Bacterial thioredoxin is a small redox protein that reduces disulfides in other proteins. The site considered here surrounds its Trp-Cys-Ala-Pro-Cys active-site motif and includes the neighbouring loops.

Target sequence: MSTAIGEVNDDNFEREVLQSEEPVLVDFWAEWCAPCRALAPTVEALAMDWAERGRVVKLNVDDSPRTTARYDVRGIPTLILFKDGAEIERLLGAASKTEIVRKVDPYMGRNVN

Starting minibinder, 63 residues: MTFEELVEELKELAKKKGYIVWAKADEEKGIYEVIIIDKNGNIVAAQAFLRKKDLEAFVKEFQ

Modelled complex:
Amino acid sequence: MSTAIGEVNDDNFEREVLQSEEPVLVDFWAEWCAPCRALAPTVEALAMDWAERGRVVKLNVDDSPRTTARYDVRGIPTLILFKDGAEIERLLGAASKTEIVRKVDPYMGRNVN
Amino acid sequence: MTFEELVEELKELAKKKGYIVWAKADEEKGIYEVIIIDKNGNIVAAQAFLRKKDLEAFVKEFQ
Repeated sequence: MSTAIGEVNDDNFEREVLQSEEPVLVDFWAEWCAPCRALAPTVEALAMDWAERGRVVKLNVDDSPRTTARYDVRGIPTLILFKDGAEIERLLGAASKTEIVRKVDPYMGRNVN
Repeated sequence: MTFEELVEELKELAKKKGYIVWAKADEEKGIYEVIIIDKNGNIVAAQAFLRKKDLEAFVKEFQ
């Protein structure tokens, strides 16, 4: 699926997420996770809606055990919003687009163009 | 506790709130999925736990 969503892992998390100049919403997921697959279209839509205000990336927990453990991700999907190198918000489990926007949108950048 | 025992406890707790629980495990892969729906059909929780201990914690904290 061609998407605006980047992929991150243990090797690039620091650079792509923690050192990002934009807010970054990280979707912790796995291929075997049915609720994660159900959430995917919502996350993709949000990535497009926020395109110039922040980033949405996916982290596969099977491939990235260190980051998954670092942020104490116990269940998936888990969405974690990072801004200025710090965790700001997290949502546990699948959630509606409206719920995700309510929690996350206040922290996304404004249109700087 | 076994997966089945955890699910039964979760169903008892959820029943008090009028919620319906669906749960499935693949013990070989260590995958534990739970979906909880309220009386109106809205999803209360929908997630897969990475370890049985995480499901245990979820059930213990479920109110």

All structures and binding effects described here are computed, and none is an experimental measurement. Each mutant is made from, and compared with, the parent, meaning the best design so far. Target residues are labelled as such; all others belong to the binder.

## Mutant 1

The pair p.Phe49Lys/p.Asp54Tyr is predicted to diminish binding. In the parent, Phe49 on strand 3 grazes target Arg74 and Gly75, while Asp54 on helix 2 rests against that arginine. The mutant cannot be placed reliably, but adding a cation and removing an anion beside an arginine may be unfavorable.

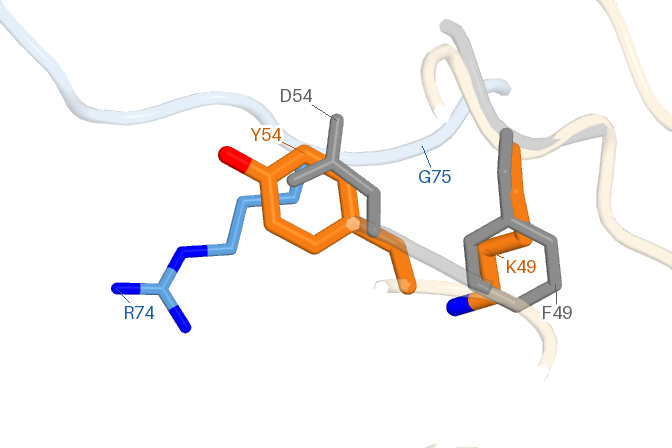
The replacements p.Phe49Lys/p.Asp54Tyr, with old side chains gray, new ones orange, and target Arg74 and Gly75 blue. Here and below, any dashes link polar atoms that lie close in one sampled model; the text goes by what most predictions agree on, which may be fewer bonds.

## Mutant 2

With p.Glu33Asp/p.Ala48Val, the design is predicted to bind worse. Glu33 on strand 2 originally hydrogen-bonds to the backbone of target Ala34; Ala48 on strand 3 touches target Trp32 and pairs, backbone to backbone, with target Ile76. No dependable complex emerges, though aspartate may be too short or valine too bulky.

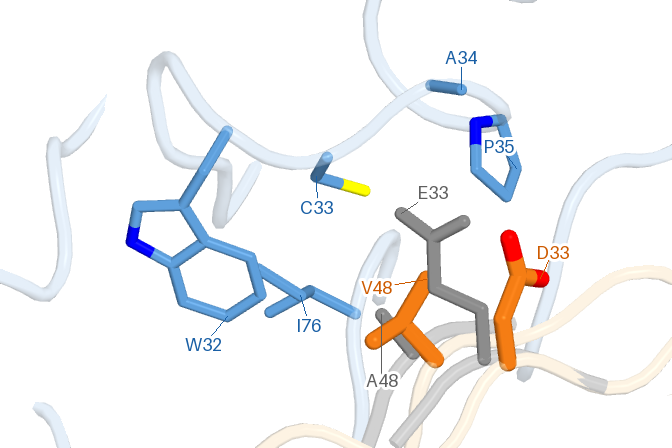
Shown are p.Glu33Asp/p.Ala48Val and target Trp32, Ala34 and Ile76.

## Mutant 3

The combination p.Phe49His/p.Leu50Gly is predicted to be harmful. The parent's loop residue Leu50 lies against target Trp32, Arg74 and Ile76 and shares a backbone hydrogen bond with the arginine. Glycine removes that nonpolar side chain, a plausible cost, although the mutant's placement is uncertain.

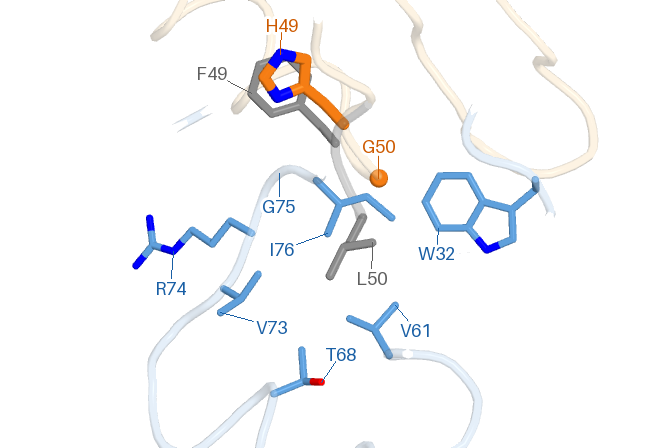
The p.Phe49His/p.Leu50Gly sites with target Trp32, Arg74 and Ile76.

## Mutant 4

Binding is predicted to worsen with p.Ile31His/p.Phe49Trp. Ile31 on strand 2, which leans on target Trp32, becomes more polar, while the lightly engaged ring at 49 grows. Without a reliable model of the complex, the cause stays open.

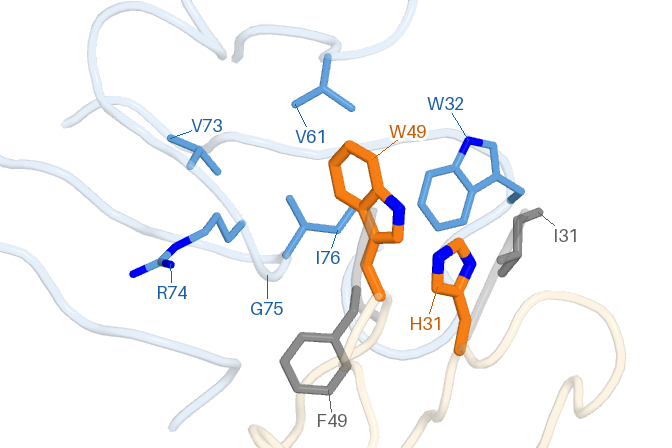
A view of p.Ile31His/p.Phe49Trp with target Trp32, Arg74 and Gly75.

## Mutant 5

The replacements p.Ala48Ile/p.Phe49Asn are predicted to diminish binding. Again no trustworthy arrangement results. Branched isoleucine may crowd the backbone pairing with target Ile76, but losing the aromatic ring at 49 could also matter.

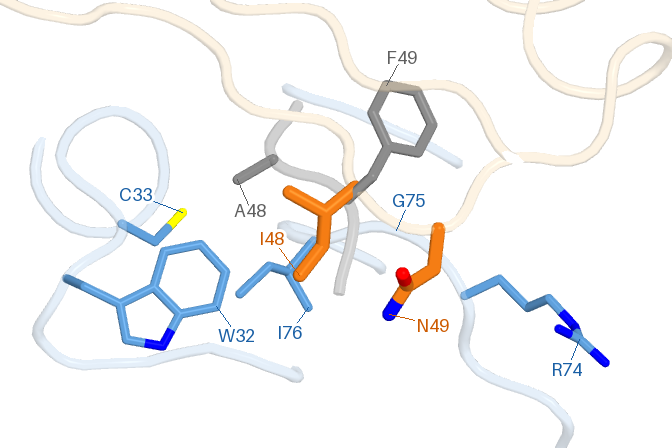
The p.Ala48Ile/p.Phe49Asn pair beside target Trp32, Gly75 and Ile76.

## Mutant 6

The p.Glu33Gln/p.Ala46Gly mutant is predicted to bind better and becomes the parent. Gln33 keeps the hydrogen bond to target Ala34, adds one to the backbone of target Trp32, and touches target Pro35. Unlike a carboxylate, its amide can donate as well as accept hydrogen bonds, which may suit exposed backbone. Gly46 on strand 3 retains the backbone pairing with target Ala94.

Trp22 now meets target Ala34, and Ile35 meets target Ala34 and Pro35, while Leu50 releases target Arg74 and Ile76. The fit seems to shift toward the active-site motif, though neither replacement can be credited alone.

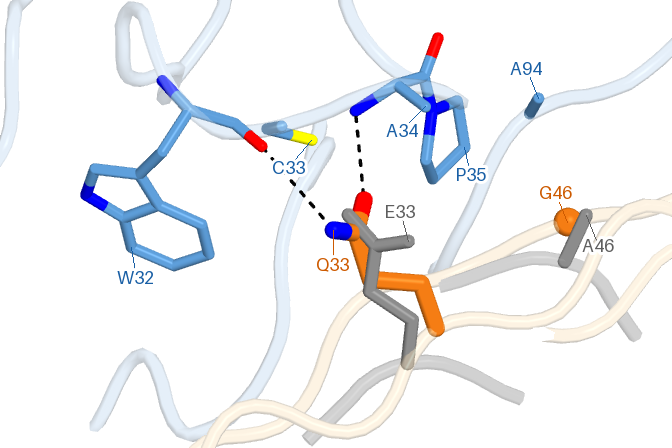
Shown are p.Glu33Gln/p.Ala46Gly and target Trp32, Ala34, Pro35 and Ala94.

## Mutant 7

Introducing p.Gly46Trp/p.Ala48Met is predicted to be harmful. Both positions keep their backbone bonds; Trp46 adds contact with target Ala34, Pro35, Ala38 and Ala94, and Met48 with target Trp32. However, the binder shifts: Leu50 regains its earlier contacts, but Gln33 loses its hydrogen bonds and Trp22 leaves target Ala34. The added bulk probably displaces them.

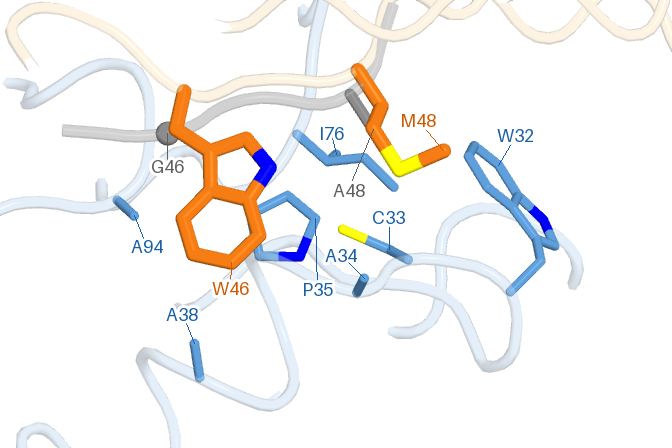
The p.Gly46Trp/p.Ala48Met sites with target Trp32, Pro35, Ala38 and Ala94.

## Mutant 8

With p.Gln47Met/p.Arg51Thr, predicted binding is worse. On strand 3, Gln47 contacts target Gly75, Ile76 and Gly93; methionine trades the isoleucine for target Leu92. In the following loop, Thr51 removes a positive charge near target Arg74 but makes no lasting contact. Any relief of repulsion appears insufficient.

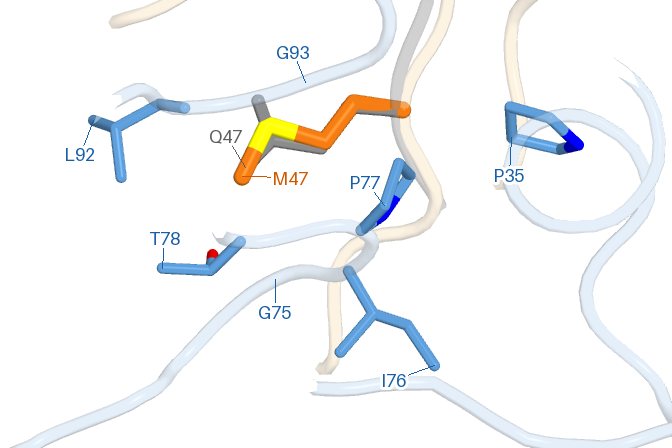
A view of p.Gln47Met with target Gly75, Ile76, Leu92 and Gly93.

## Mutant 9

The pair p.Ile31Leu/p.Gln47Phe is predicted to diminish binding sharply. No reliable placement remains. A rigid ring may fit poorly where Gln47 meets target Gly75 and Gly93, or leucine may match target Trp32 less well.

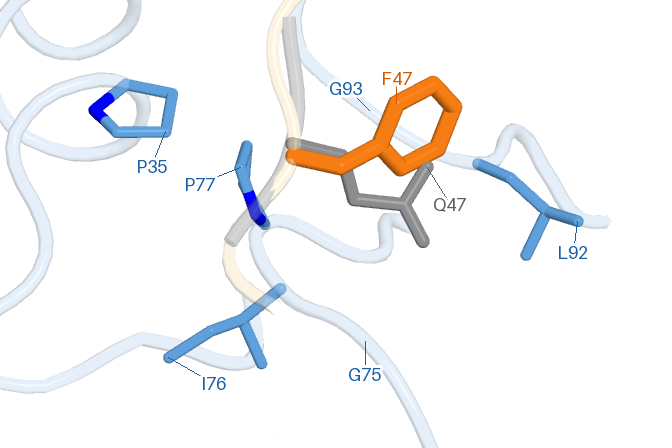
The p.Gln47Phe site beside target Gly75, Ile76 and Gly93.

## Mutant 10

The set p.Glu8Ala/p.Glu12Ala/p.Gln47Ile is predicted to boost binding and is carried forward. Ile47 keeps target Gly93 and exchanges target Gly75 and Ile76 for target Leu92, while Leu50 recovers its packing and backbone bond with target Arg74. Ala48 loses target Pro35.

Isoleucine favors strands and offers compact nonpolar surface, which may help here. Positions 8 and 12 on helix 1 have no persistent target contact before or after, but could contribute through helix stability or overall charge.

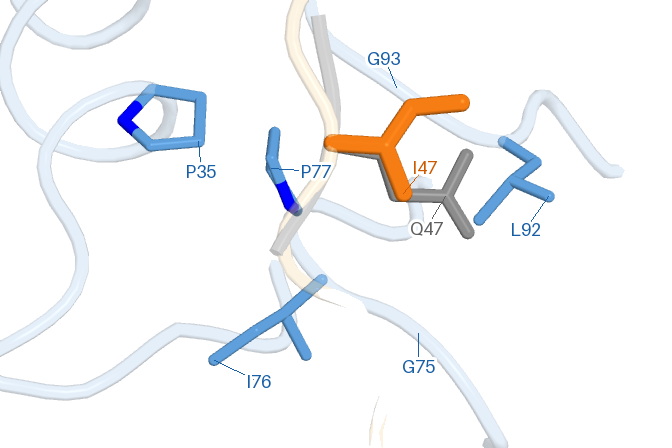
Shown are p.Gln47Ile and target Gly75, Leu92 and Gly93.

## Mutant 11

The p.Ala45Arg/p.Gly46Gln/p.Arg51Leu mutant is predicted to bind far worse. Where Ala45 on strand 3 only brushes target Ala94, arginine forms a salt bridge with target Glu99 and hydrogen-bonds to the backbone of target Leu92. Gln46 reaches target Pro35, and Leu51 largely withdraws from target Arg74. The Gln33 hydrogen bonds and Trp22 contact disappear, a loss that may outweigh the gains.

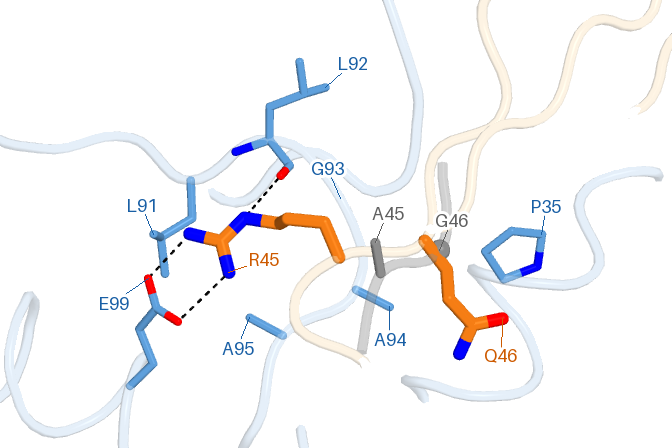
The p.Ala45Arg/p.Gly46Gln pair with target Pro35, Leu92 and Glu99.

## Mutant 12

Together, p.Gln33Leu/p.Ile47Leu/p.Leu50Trp are predicted to be very harmful. Leu33 cannot make glutamine's side-chain hydrogen bonds, whereas Leu47 keeps isoleucine's partners. Trp50 spreads onto target Val61, Thr68 and Val73, among others, but lacks the backbone bond to target Arg74. Trp22 and Ile35 disengage, suggesting that broader coverage elsewhere cannot replace the fit at the motif.

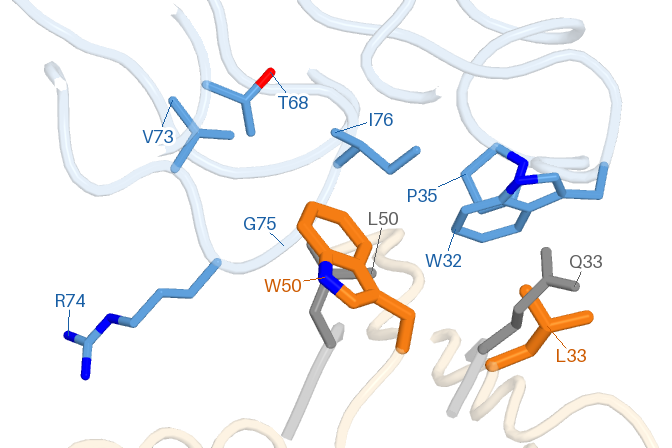
A view of p.Gln33Leu/p.Leu50Trp with target Trp32, Pro35, Val73 and Arg74.

## Mutant 13

Binding is predicted to diminish greatly with p.Ala48Leu/p.Arg51Lys. Leu48 keeps its backbone pairing but trades target Trp32 for target Cys33 and Ile76. Lys51 preserves the charge yet loses contact with target Arg74, perhaps because it lacks the flat guanidinium group that lets arginines stack.

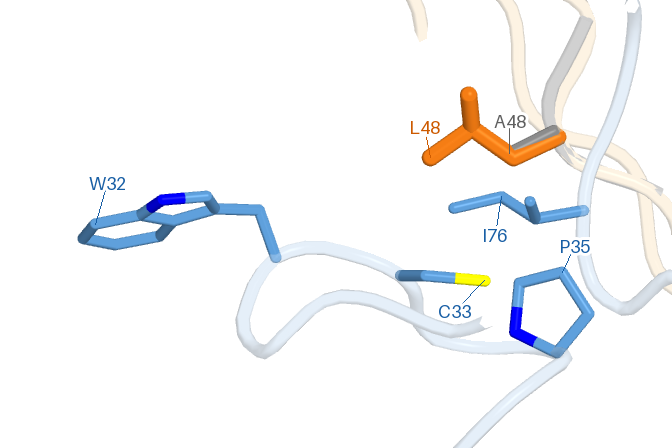
The p.Ala48Leu site beside target Trp32, Cys33 and Ile76.

## Mutant 14

The p.Gln33Tyr/p.Ala45Ile design is predicted to bind much worse. Tyr33 only skims target Trp32, without glutamine's hydrogen bonds. Ile45 gains target Gly93, but Trp22 and Ile35 lose their hold on the motif. The ring seems a poor substitute for a slender amide.

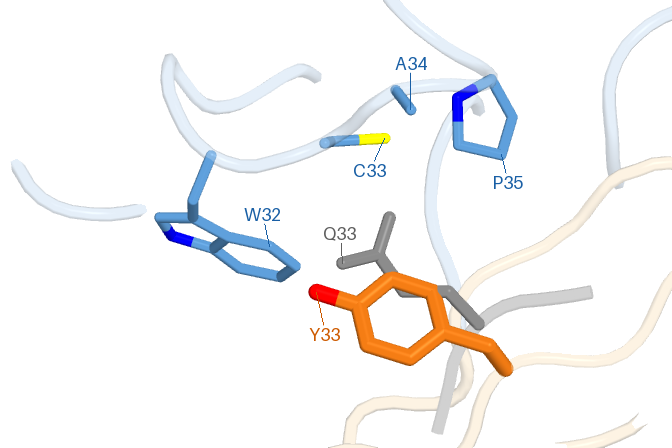
Shown are p.Gln33Tyr and target Trp32, Ala34 and Pro35.

## Mutant 15

The replacements p.Ile43Tyr/p.Phe49Tyr are predicted to be harmful. Loop residue 43 goes from glancing to firmer contact with target Ala38, Tyr49 remains marginal, and Ile47 picks up target Gly75. These contacts do not explain the decline.

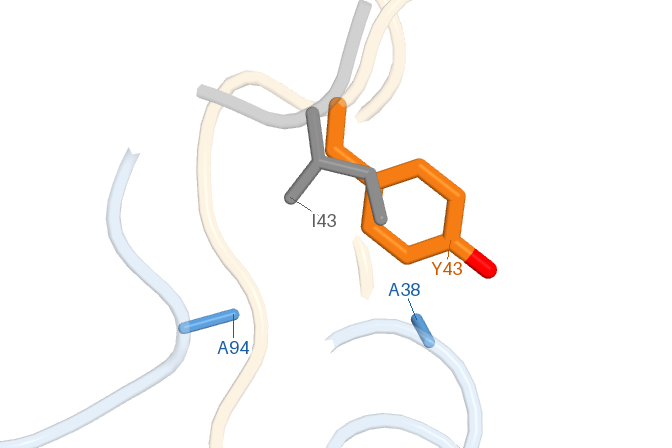
The p.Ile43Tyr site with target Ala38 and Ala94.

## Mutant 16

With p.Ala48Ile/p.Arg51Tyr, the design is predicted to bind far worse. Ile48 adds target Cys33 and Pro35, Tyr51 stays against target Arg74, and Asp54 forms a salt bridge with that arginine, although Lys53 brings a positive charge near it. The Gln33 hydrogen bonds and Trp22 contact are lost, possibly because isoleucine wedges the surfaces apart.

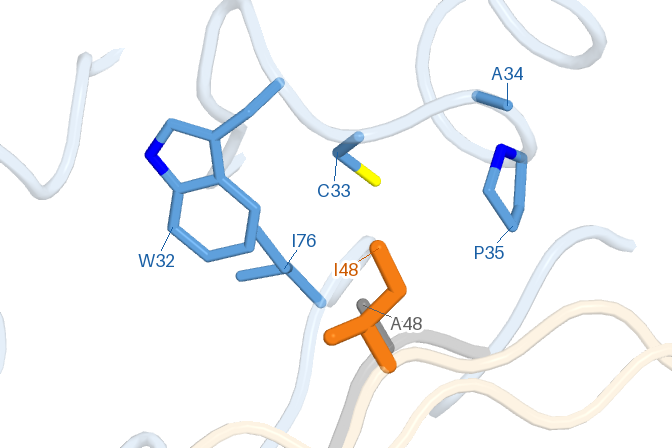
A view of p.Ala48Ile with target Trp32, Cys33 and Pro35.

## Mutant 17

The pair p.Ala48Leu/p.Arg51Tyr is predicted to diminish binding. Leu48 keeps target Trp32 and adds packing against target Cys33 and Ile76, while Tyr51 and Asp54 engage target Arg74 as in mutant 16. The Gln33 bonds survive, which may explain why leucine costs less than isoleucine here. Comparison with mutant 13 likewise favors tyrosine over lysine at 51 when Leu48 is present.

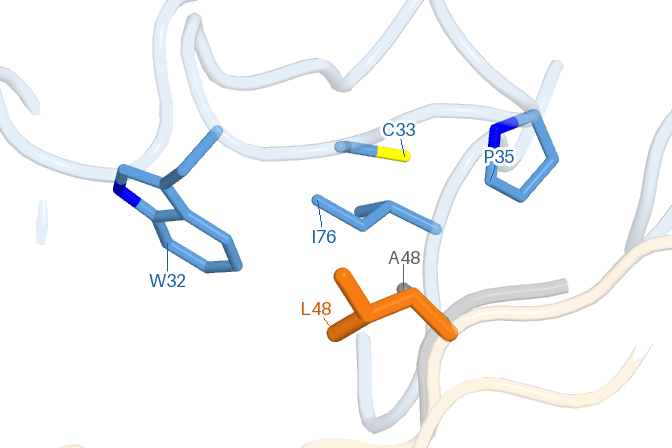
Shown are p.Ala48Leu and target Trp32, Cys33 and Ile76.

## Mutant 18

The combination p.Ile37Arg/p.Leu55Phe is predicted to be helpful and is retained. Position 37 on strand 2, previously without stable contact, now just reaches target Ala38. Position 55 on helix 2 stays outside the interface, and Gln33 gains packing against target Trp32. These small changes leave the gain largely unexplained; an effect through the binder's own fold is possible.

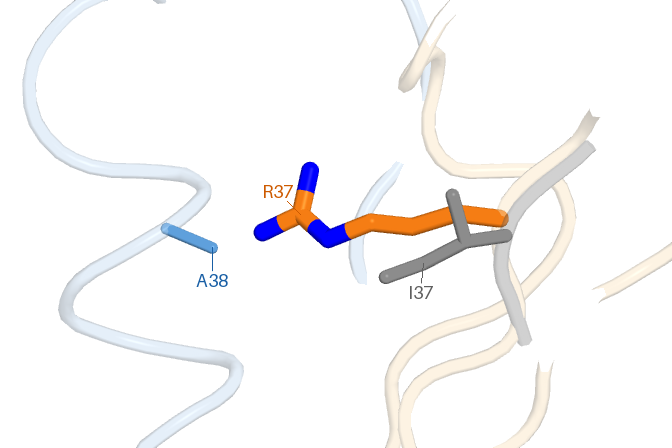
The p.Ile37Arg site beside target Ala38.

## What the target wants

Mutant 18 is the best design overall and is predicted to bind far better than the start, with a confidently modelled interface. It carries p.Glu8Ala/p.Glu12Ala/p.Glu33Gln/p.Ile37Arg/p.Ala46Gly/p.Gln47Ile/p.Leu55Phe.

Final sequence: MTFEELVAELKALAKKKGYIVWAKADEEKGIYQVIIRDKNGNIVAGIAFLRKKDFEAFVKEFQ

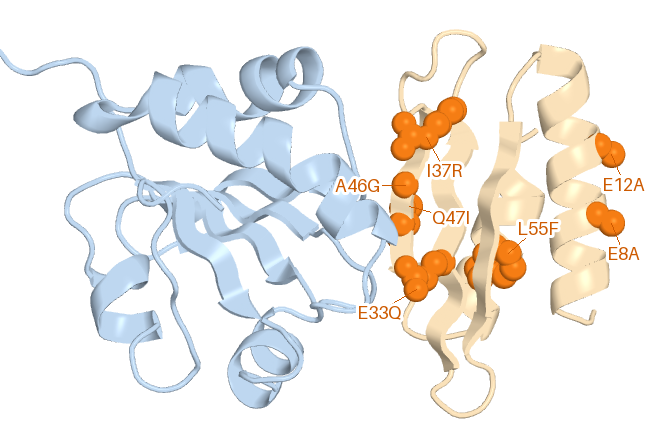
The whole final complex, with the target pale blue, the binder pale orange, and side chains that differ from the start as orange spheres.

The predictions favor backbone pairing of binder positions 46, 48 and 50 with target Ala94, Ile76 and Arg74, respectively. Along this stretch they prefer glycine at 46, isoleucine at 47 against target Leu92, alanine at 48 and leucine at 50. At the active-site motif they favor a hydrogen-bonding glutamine at 33 amid nonpolar support: Ile31 on target Trp32, Trp22 on target Ala34, and Ile35 on target Ala34 and Pro35.

Because replacements come in groups, these preferences are mostly inferences. The predictions argue against enlarging 45, 46 or 48 and against leucine or tyrosine at 33. They also support keeping Phe49 and Arg51, despite the former's light contact and the latter's like-charged neighbour. Above all, they favor preserving the close fit at the motif over adding contacts that displace it.